What a molybdopterin synthase subunit asks of a small binder

The target is the catalytic subunit of a bacterial molybdopterin synthase, an enzyme that helps build the molybdenum cofactor. The binder is a small designed protein of 85 residues. Every structure here is a computer model, and every verdict on binding comes from a model's confidence in the interface, not from a lab measurement.

Target sequence: MTSGMGAAVYFSGVVRGSEDAQPISAIEYECFRPMAEHQFHQLFDELERRWPVESVRLVHRIGVVQVNEQSLWVEVVAPHRGEAFVACQWLIDEMKRVVPIWKKPQP
Starting binder sequence: SVDEFEASIPPGQDLVANFPKGGPPKIEVRMAGPETEKEKKAAKDFEKLLKKLDENPNLSREEKRELIAELNEKLRKAGGLKPIF

The two are predicted to dock like this:
């Protein structure tokens, strides 16, 4: 039986109006499907090993996302806020490293 | 909310990764259209690396992720693409 209060942490990635100091109108996100799916399975396995995370929901847009629109939303639920924050940050950082979702800025 | 965000996305334009309480993870990449030649080559390179990693008992989980990150970076640069941050 888990103890104590639950915590939920939310992160939202928003498309900015510039890339490498150049103005942009949008970003197109590409994804390599089987590799992306495999890597998220591996990341969730590792996440569960490291922290007592109760659930994760992550949605990333693919295709064209306009400036000031959200491209990513993450929800991490854990028994305590420290675990929720750390797990969320780790997941986003590792996703960047090992999941093949990449961007093509649009002028 | 996450539910509202997901509902706002046109069909075939997202990746959804869920790890529900008590259940197995479910990951879906919902993209329309046929697999590109770039995707096919990346999948082949990825599968080759995964086989090597599975057959090497001397690599830790962290070392395996570092090697995958290196392949990820190589594929990204070959495509002229930028990291998501």
């Amino acid at each position: 039986m888990t103890s104590g209060m639950g915590a939920a942490v939310y992160f939202s990635g928003v498309v900015r109006g510039s890339e490498d100091a150049q103005p942009i109108s949008a970003i197109e996100y590409e994804c390599f499907r089987p590799m992306a799916e495999h890597q998220f399975h591996q990341l969730f396995d590792e996440l569960e090993r490291r922290w007592p995370v109760e659930s994760v929901r992550l949605v990333h847009r693919i295709g064209v996302v306009q400036v000031n629109e959200q491209s990513l939303w993450v929800e991490v639920v854990a028994p305590h806020r420290g675990e929720a924050f750390v797990a969320c940050q780790w997941l986003i950082d590792e996703m960047k490293r090992v999941v093949p979702i990449w961007k093509k800025p649009q002028p | 909310s996450v539910d509202e965000f997901e509902a706002s996305i046109p069909p075939g334009q997202d990746l959804v990764a869920n790890f529900p309480k008590g259940g197995p993870p479910k990951i879906e990449v919902r993209m329309a259209g046929p697999e590109t030649e770039k995707e096919k080559k990346a999948a082949k390179d990825f599968e080759k690396l995964l086989k090597k990693l599975d057959e090497n008992p001397n690599l830790s989980r962290e070392e395996k992720r570092e090697l995958i990150a290196e392949l990820n970076e190589k594929l990204r640069k070959a495509g002229g693409l930028k990291p998501i941050f």

The site on the target combines greasy and charged surfaces. One helix offers F40 and F44, with acidic and basic residues further along (E46, R49, R50). A strand runs from E54 to I62, and nearby lie F32, R97 and W102. The binder lays its first strand along that target strand, sets its second strand and second helix near the target helix, and reaches R97 and W102 with its third helix. Its short first helix and its tail cover the edges.

Each mutant below is compared with the working design, the best one so far by prediction. Its mutations are kept only if it is predicted to do better.

Q: What happens to binding of the target when the binder carries M31Q/R76Y?
A: Binding is predicted to improve, so both mutations enter the working design. M31, on the binder's second strand, touches target C31, R33 and I62, and its backbone hydrogen-bonds to R33. Q31 holds no lasting contact. On the third helix, R76 and Y76 both rest against target W102. An aromatic ring may suit W102 better, but the two mutations came together and the credit cannot be divided.

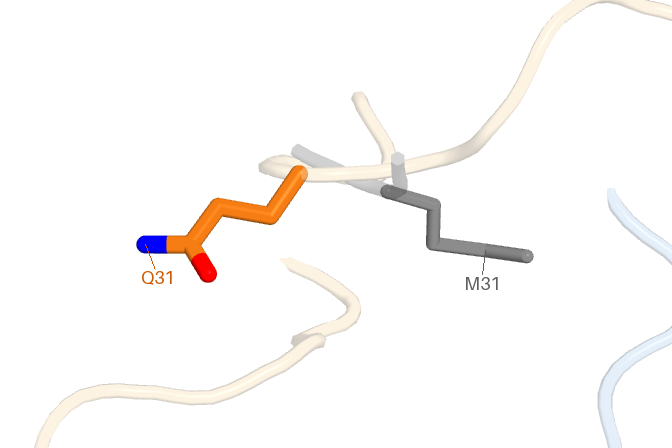
M31Q, with the old binder laid onto the new pose: old side chain gray, new one orange, and no target residue (these are blue in the close-ups) near enough to be drawn. In every panel, a dashed line is a polar contact in that particular model; some don't hold up in repeat predictions, and the text doesn't count them.

Q: I wonder if you could help me understand the effect of L15P/F19Y on how well the binder recognises the target.
A: Recognition is predicted to suffer badly, and the working design stays as it was. Both residues sit on the first strand. L15 nestles among target C31, A36, F40 and I101 and shares a backbone hydrogen bond with H60; F19 touches F44 and E48 and is bonded the same way to V56. The model cannot place the mutant with confidence, so its contacts are unreadable. Proline fits poorly in a strand, which is the likelier cause, though F19Y is not tested separately here.

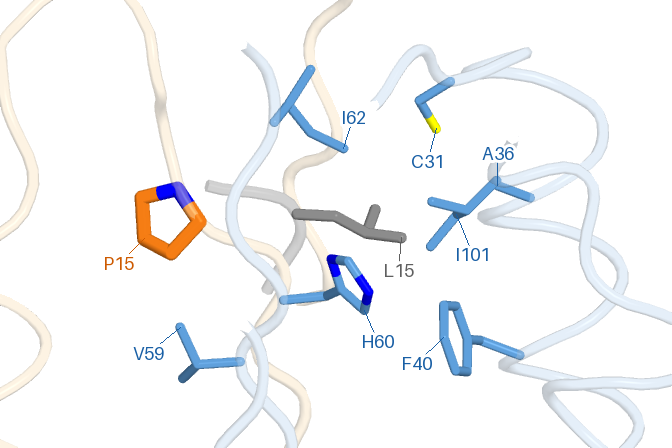
L15P, with target C31, A36, F40, V59, H60, I62 and I101.

Q: Judge the Q13F variant: does binding to the target drop?
A: Yes, the model expects a large drop, and Q13 stays. Q13, in the loop before the first strand, touches target I62 and shares a backbone hydrogen bond with it. F13 loses that bond and spreads over V59, H60, R61, Q70, S71 and L72. Binder F5 already uses much of this surface, so the big ring probably crowds it. Binder D3 also loses its salt bridge with target R57.

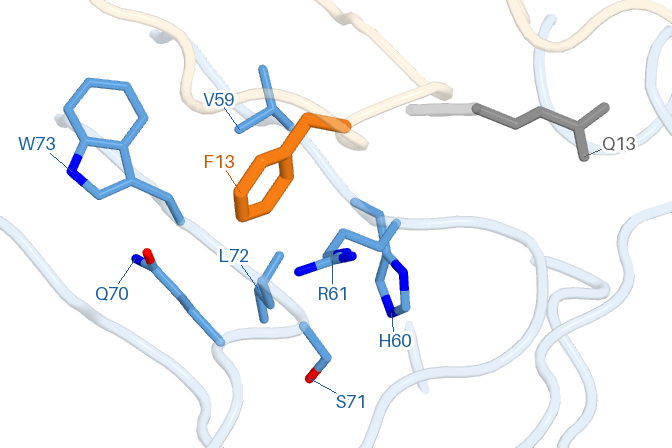
Q13F, with the old binder laid onto the new pose and target V59, H60, R61, Q70, S71, L72 and W73.

Q: What happens to binding of the target when the binder carries F46V/Y76Q?
A: Binding is predicted to stay about level, so neither mutation is adopted. F46, on the second helix, meets target P34, M35 and H38; the smaller V46 meets F32 instead. Y76 and Q76 both touch W102. Some greasy contact survives at position 46, which may be why little changes, but one mutation could also be masking the other.

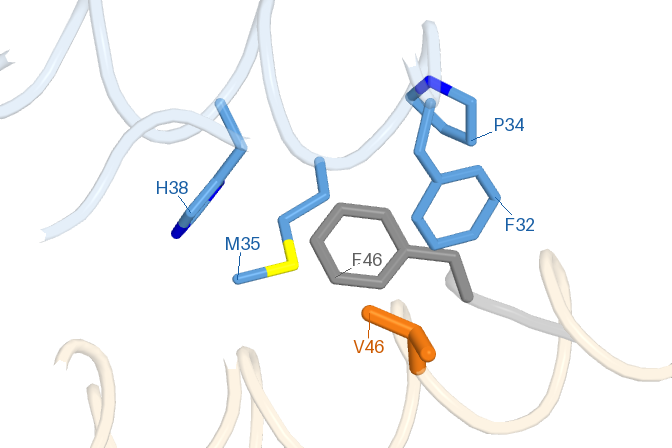
F46V, with target F32, P34, M35 and H38.

Q: I wonder if you could help me understand the effect of E35N on how well the binder recognises the target.
A: Recognition is predicted to suffer greatly, and E35 is kept. This residue lies in the loop after the second strand, where it makes only slight contact with target R33; N35 makes none that lasts. Removing a negative charge near a positive residue could cost something, but so small a contact does not explain so large a fall.

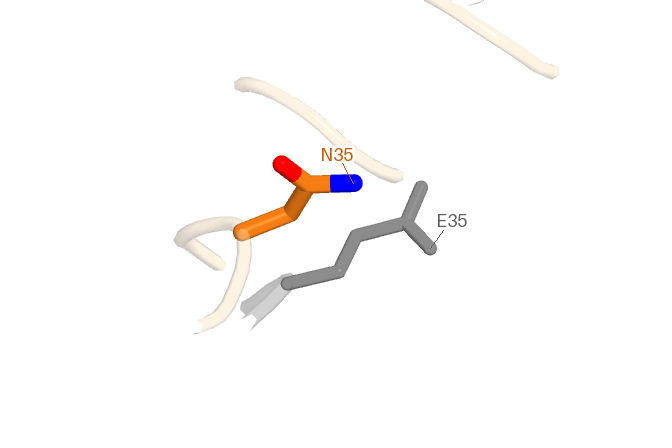
E35N, with the old binder laid onto the new pose and no target residue near enough to be drawn.

Q: Judge the K21E variant: does binding to the target drop?
A: Yes, it is predicted to drop, and K21 remains. Just past the first strand, K21 forms a salt bridge with target E54. E21 has a backbone hydrogen bond with E54 but sets one negative charge beside another. Repulsion in place of attraction is the likely reason, and no second mutation clouds the reading.

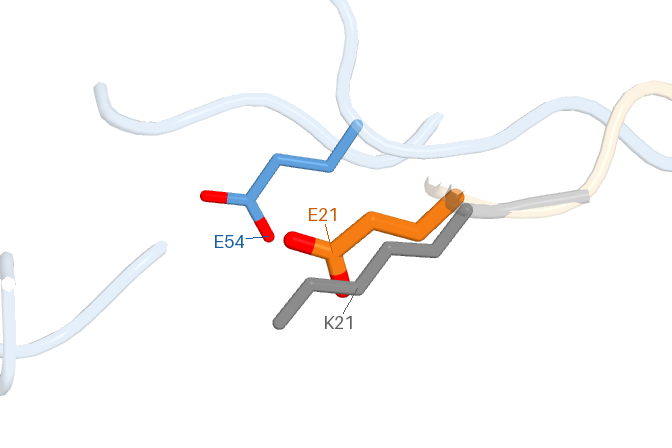
K21E, with target E54.

Q: What happens to binding of the target when the binder carries D14S/P20V?
A: Binding is predicted to improve, and both mutations join the working design. D14, on the first strand, touches target V59 and forms a salt bridge with R61. S14 only grazes H60, R61 and I62. At the strand's far end, P20 and V20 alike skim E54 and S55. The contacts do not explain the gain, since a salt bridge is lost. Valine does suit a strand better than proline, which may help.

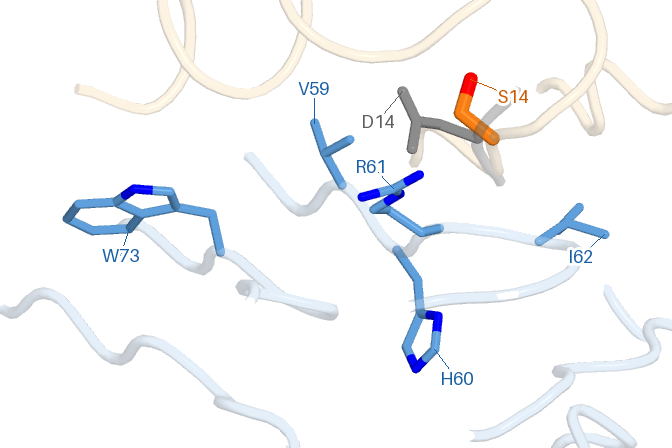
D14S, with target V59, H60, R61, I62 and W73.

Q: I wonder if you could help me understand the effect of F19Y/F46V on how well the binder recognises the target.
A: Recognition is predicted to suffer, so neither mutation is kept. Y19 still touches target F44, E48, S55 and V56, keeps its backbone hydrogen bond with V56, and trades V53 for L47. V46 gives up M35 and P100 for F32. F46V looked neutral beside Y76Q, so it is no clear culprit. Binder K38 loses its salt bridge with target E30, which may contribute.

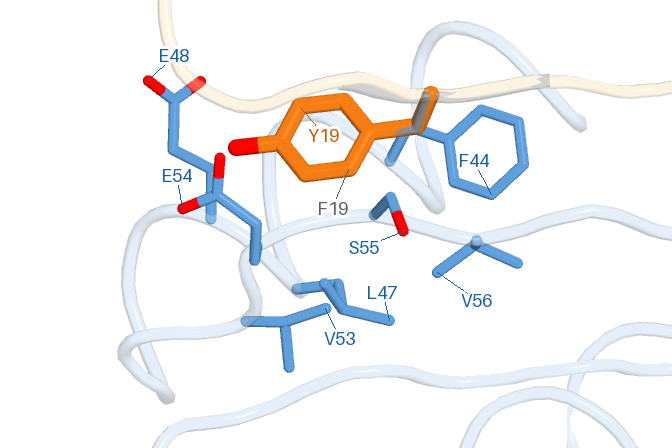
F19Y, with target F44, L47, E48, V53, E54, S55 and V56.

Q: Judge the N18E/R65K variant: does binding to the target drop?
A: Yes, a drop is predicted, and both original residues stay. N18, on the first strand, only skims target F44, V56, R57 and L58, whereas E18 forms a salt bridge with R57. On the third helix, R65 pairs with E94; K65 pairs with both E46 and E94. These local contacts look better, so they do not explain the loss. Elsewhere binder A17 leaves L58 and I27 leaves F44, hinting at a slightly looser greasy core.

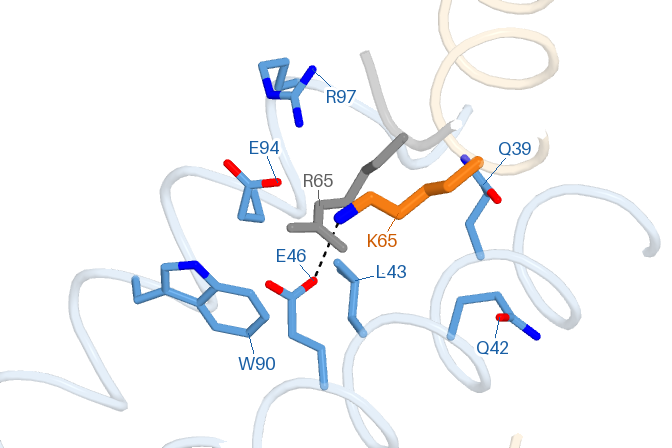
R65K, with target Q39, Q42, L43, E46, W90, E94 and R97.

Q: What happens to binding of the target when the binder carries N72L/L75Y?
A: Binding is predicted to deteriorate, and the working design is unchanged. On the third helix, the N72 side chain hydrogen-bonds to the backbone of target R97 and also bonds with W102. L72 touches V98 and P100 instead. L75 and Y75 both lie against W102. A leucine side chain cannot hydrogen-bond, so that loss is the likelier cause, though Y75 may share it.

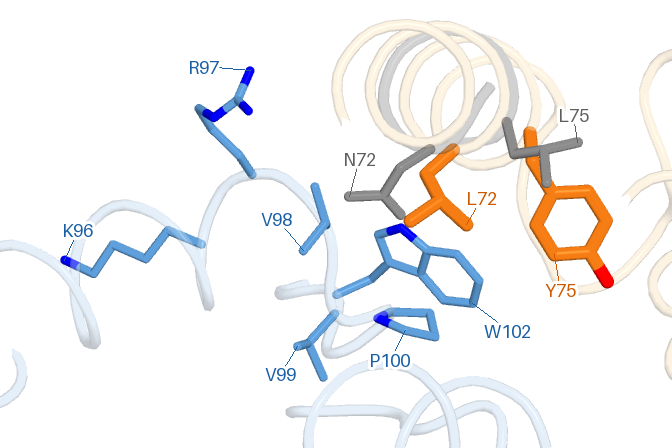
N72L and L75Y, with target K96, R97, V98, V99, P100 and W102.

Q: I wonder if you could help me understand the effect of D3Y/A69G on how well the binder recognises the target.
A: Recognition is predicted to suffer, and neither mutation is carried forward. D3, on the first helix, forms a salt bridge with target R57; Y3 touches R57 but has no charge to offer it. On the third helix, A69 rests on R97, while G69 only brushes Q39. The missing charge pair is a plausible cost, but the two effects cannot be separated.

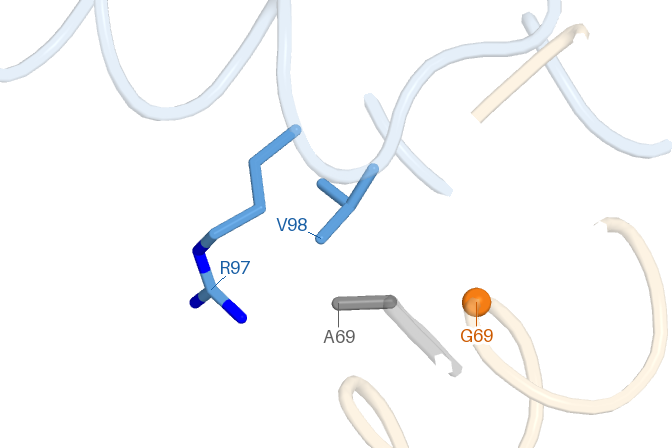
A69G, with target R97 and V98.

Q: Judge the V16L/A17M variant: does binding to the target drop?
A: Yes, a steep drop is predicted, and both small residues stay. On the first strand, V16 and L16 both touch target V59. A17 and M17 both touch F40, F44 and L58 and keep the backbone hydrogen bond with L58. Since these partners do not change, the added bulk is the likelier problem. Nearby, binder I27 loses F44 and V29 loses its backbone hydrogen bond to E37.

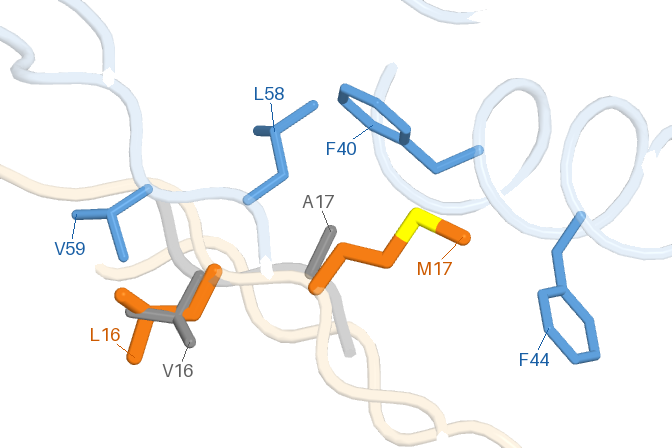
V16L and A17M, with target F40, F44, L58 and V59.

Q: What happens to binding of the target when the binder carries G79R?
A: Binding is predicted to improve, and R79 enters the working design. G79, near the end of the third helix, has no lasting contact. R79 forms a salt bridge with target E30 and lies against W102. Binder K38 gives up its own salt bridge with E30, yet the new charge pair, with its added contact, probably more than compensates. The mutation stands alone, so the predicted gain is its own.

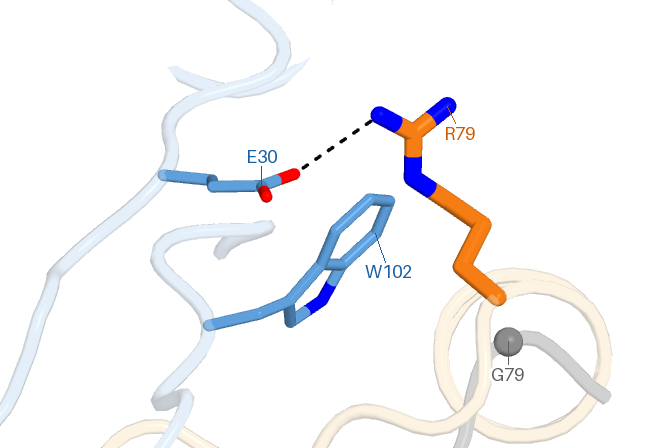
G79R, with target E30 and W102.

Q: I wonder if you could help me understand the effect of L75M/P83W on how well the binder recognises the target.
A: Recognition is predicted to suffer, and the working design holds. L75, on the third helix, touches target F32 and W102; M75 keeps only F32. In the tail, P83 sits on K96, while W83 turns to M35. Losing greasy contact with W102 may be part of the cost, but the pair hides each mutation's share.

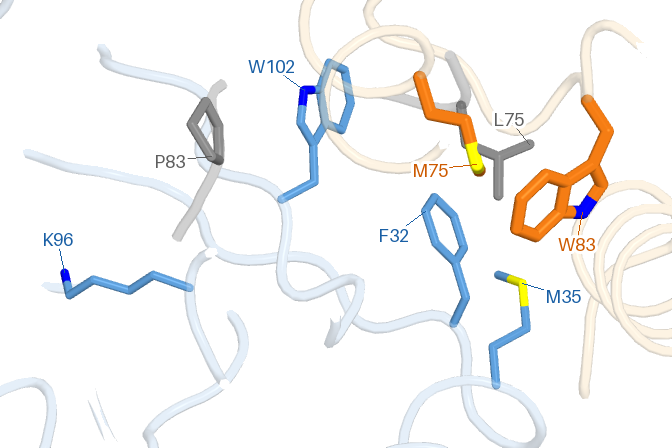
L75M and P83W, with target F32, M35, K96 and W102.

Q: Judge the I27N/A69Y variant: does binding to the target drop?
A: Yes, the model expects a large drop, and neither mutation is kept. I27, on the second strand, sits among target E37, F40, H41 and F44. N27 keeps only E37, adding a hydrogen bond to its backbone. On the third helix, A69 touches R97, and Y69 touches R97 and V98. A polar side chain beside two phenylalanines is the likelier fault, though Y69 is not cleared.

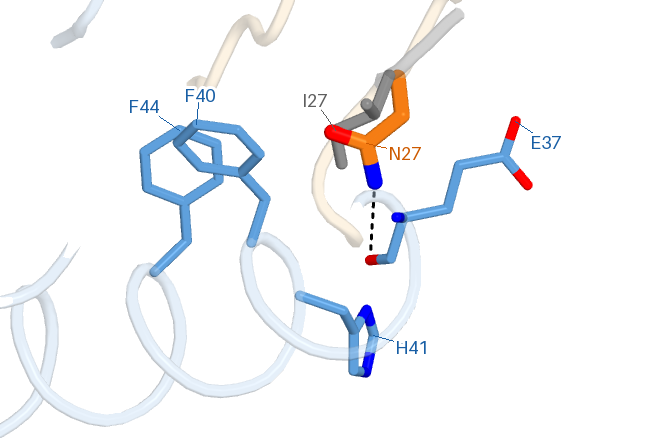
I27N, with target E37, F40, H41 and F44.

Q: What happens to binding of the target when the binder carries F19Y/I68F?
A: Binding is predicted to improve, and both mutations are kept. Y19 holds every contact F19 had: target F44, E48, V53, S55 and V56, plus the backbone hydrogen bond with V56. On the third helix, I68 touches Q39 and V98, while F68 covers M35, H38 and Q39. The larger ring may account for the gain, but credit stays shared. F19Y fared poorly with its two earlier partners, so its effect depends on company.

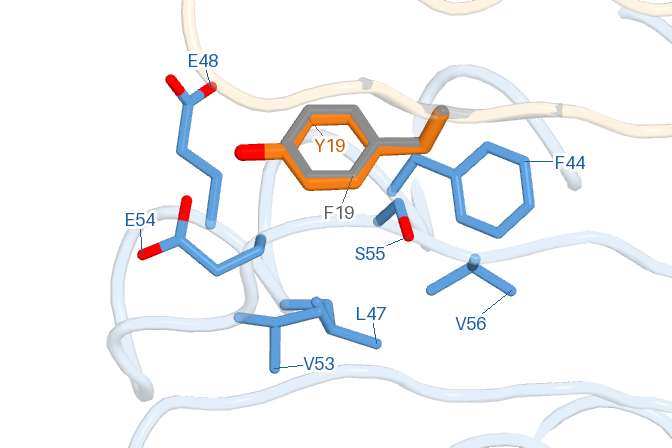
F19Y, with target F44, L47, E48, V53, E54, S55 and V56.

Q: I wonder if you could help me understand the effect of A42Y/I84Y on how well the binder recognises the target.
A: Recognition is predicted to suffer, and the working design stays put. A42, on the second helix, touches target F32; Y42 touches F32 and W102. In the tail, I84 sits among H60, M95, K96 and I101 and shares a backbone hydrogen bond with I101. Y84 adds Y29 and a hydrogen bond to H60 but loses the one with I101. Binder R79 also leaves W102, so the extra bulk probably disturbs its neighbours.

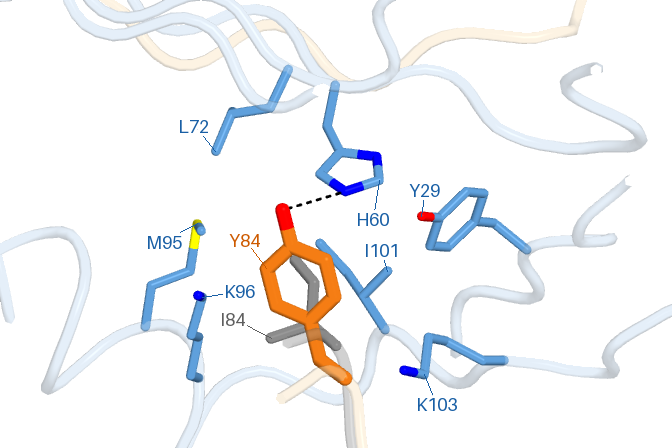
I84Y, with target Y29, H60, L72, M95, K96, I101 and K103.

Q: Judge the Q31E/R79P variant: does binding to the target drop?
A: Yes, it is predicted to drop, and Q31 and R79 remain. Q31, on the second strand, touches target I62, while E31 has no lasting contact. P79 loses both the salt bridge with E30 and the contact with W102. Proline carries no charge to pair with E30, a likely cost given what G79R brought alone. Q31E may add to it.

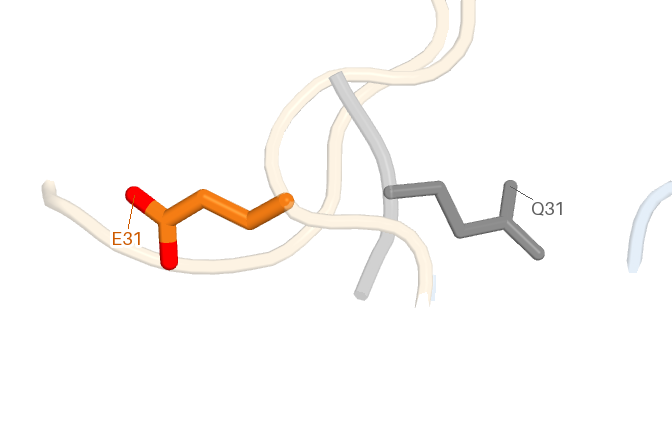
Q31E, with the old binder laid onto the new pose and no target residue near enough to be drawn.

Q: What happens to binding of the target when the binder carries Q13F/N18K?
A: Binding is predicted to stay about level, and neither mutation is adopted. F13 keeps the backbone hydrogen bond with target I62 and touches that residue too. N18 grazes F44, V56, R57 and L58; K18 grazes only F44 and V56. Alone, in an earlier working design, Q13F lost that bond and was predicted to bind far worse. Keeping it may be why there is no penalty here.

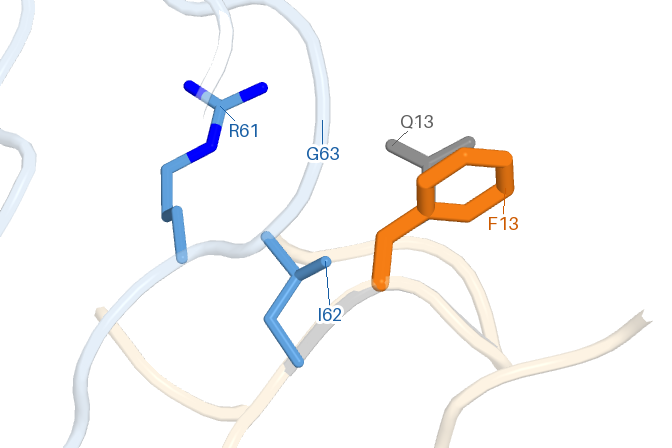
Q13F, with target R61, I62 and G63.

The last working design is therefore the best of the run. It carries M31Q, R76Y, D14S, P20V, G79R, F19Y and I68F, and is predicted to bind far better than the start.

Final binder sequence: SVDEFEASIPPGQSLVANYVKGGPPKIEVRQAGPETEKEKKAAKDFEKLLKKLDENPNLSREEKRELFAELNEKLYKARGLKPIF

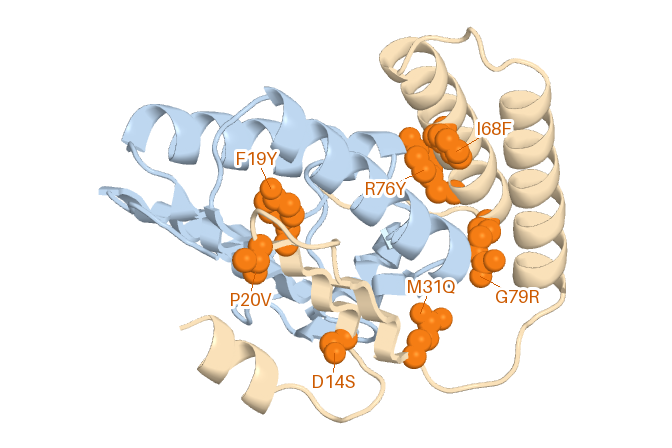
The whole final complex, target pale blue and binder pale orange, with the side chains that differ from the start as orange spheres.

What does this target want from a binder? The predictions favor a first strand that pairs through its backbone with target V56, L58 and H60. Small residues belong at 16 and 17, where added bulk came with a steep predicted loss, and proline at 15 looks risky. Position 19 takes an aromatic, phenylalanine or tyrosine, though tyrosine's value varied with its partners.

Against target F40 and F44, the predictions favor a greasy side chain at 27. Position 68 seems to welcome a large ring near M35 and H38, with the credit shared with F19Y. Position 46 tolerated valine in one pair but not in another, so phenylalanine is the safer choice.

Charge should be matched. The clearest cases are lysine at 21 facing target E54 and arginine at 79 facing E30; aspartate at 3 facing R57 is likely useful too. A new salt bridge is no guarantee, though, as N18E/R65K shows, and losing one at 14 did not prevent a predicted gain. Near R97 and W102, asparagine at 72 and leucine at 75 look worth keeping, though each was tested only in pairs.

The things to avoid are like charges at E54, polar residues among the phenylalanines, and extra bulk on the first strand. Glutamate at 35 also seems important, for reasons the contacts do not reveal.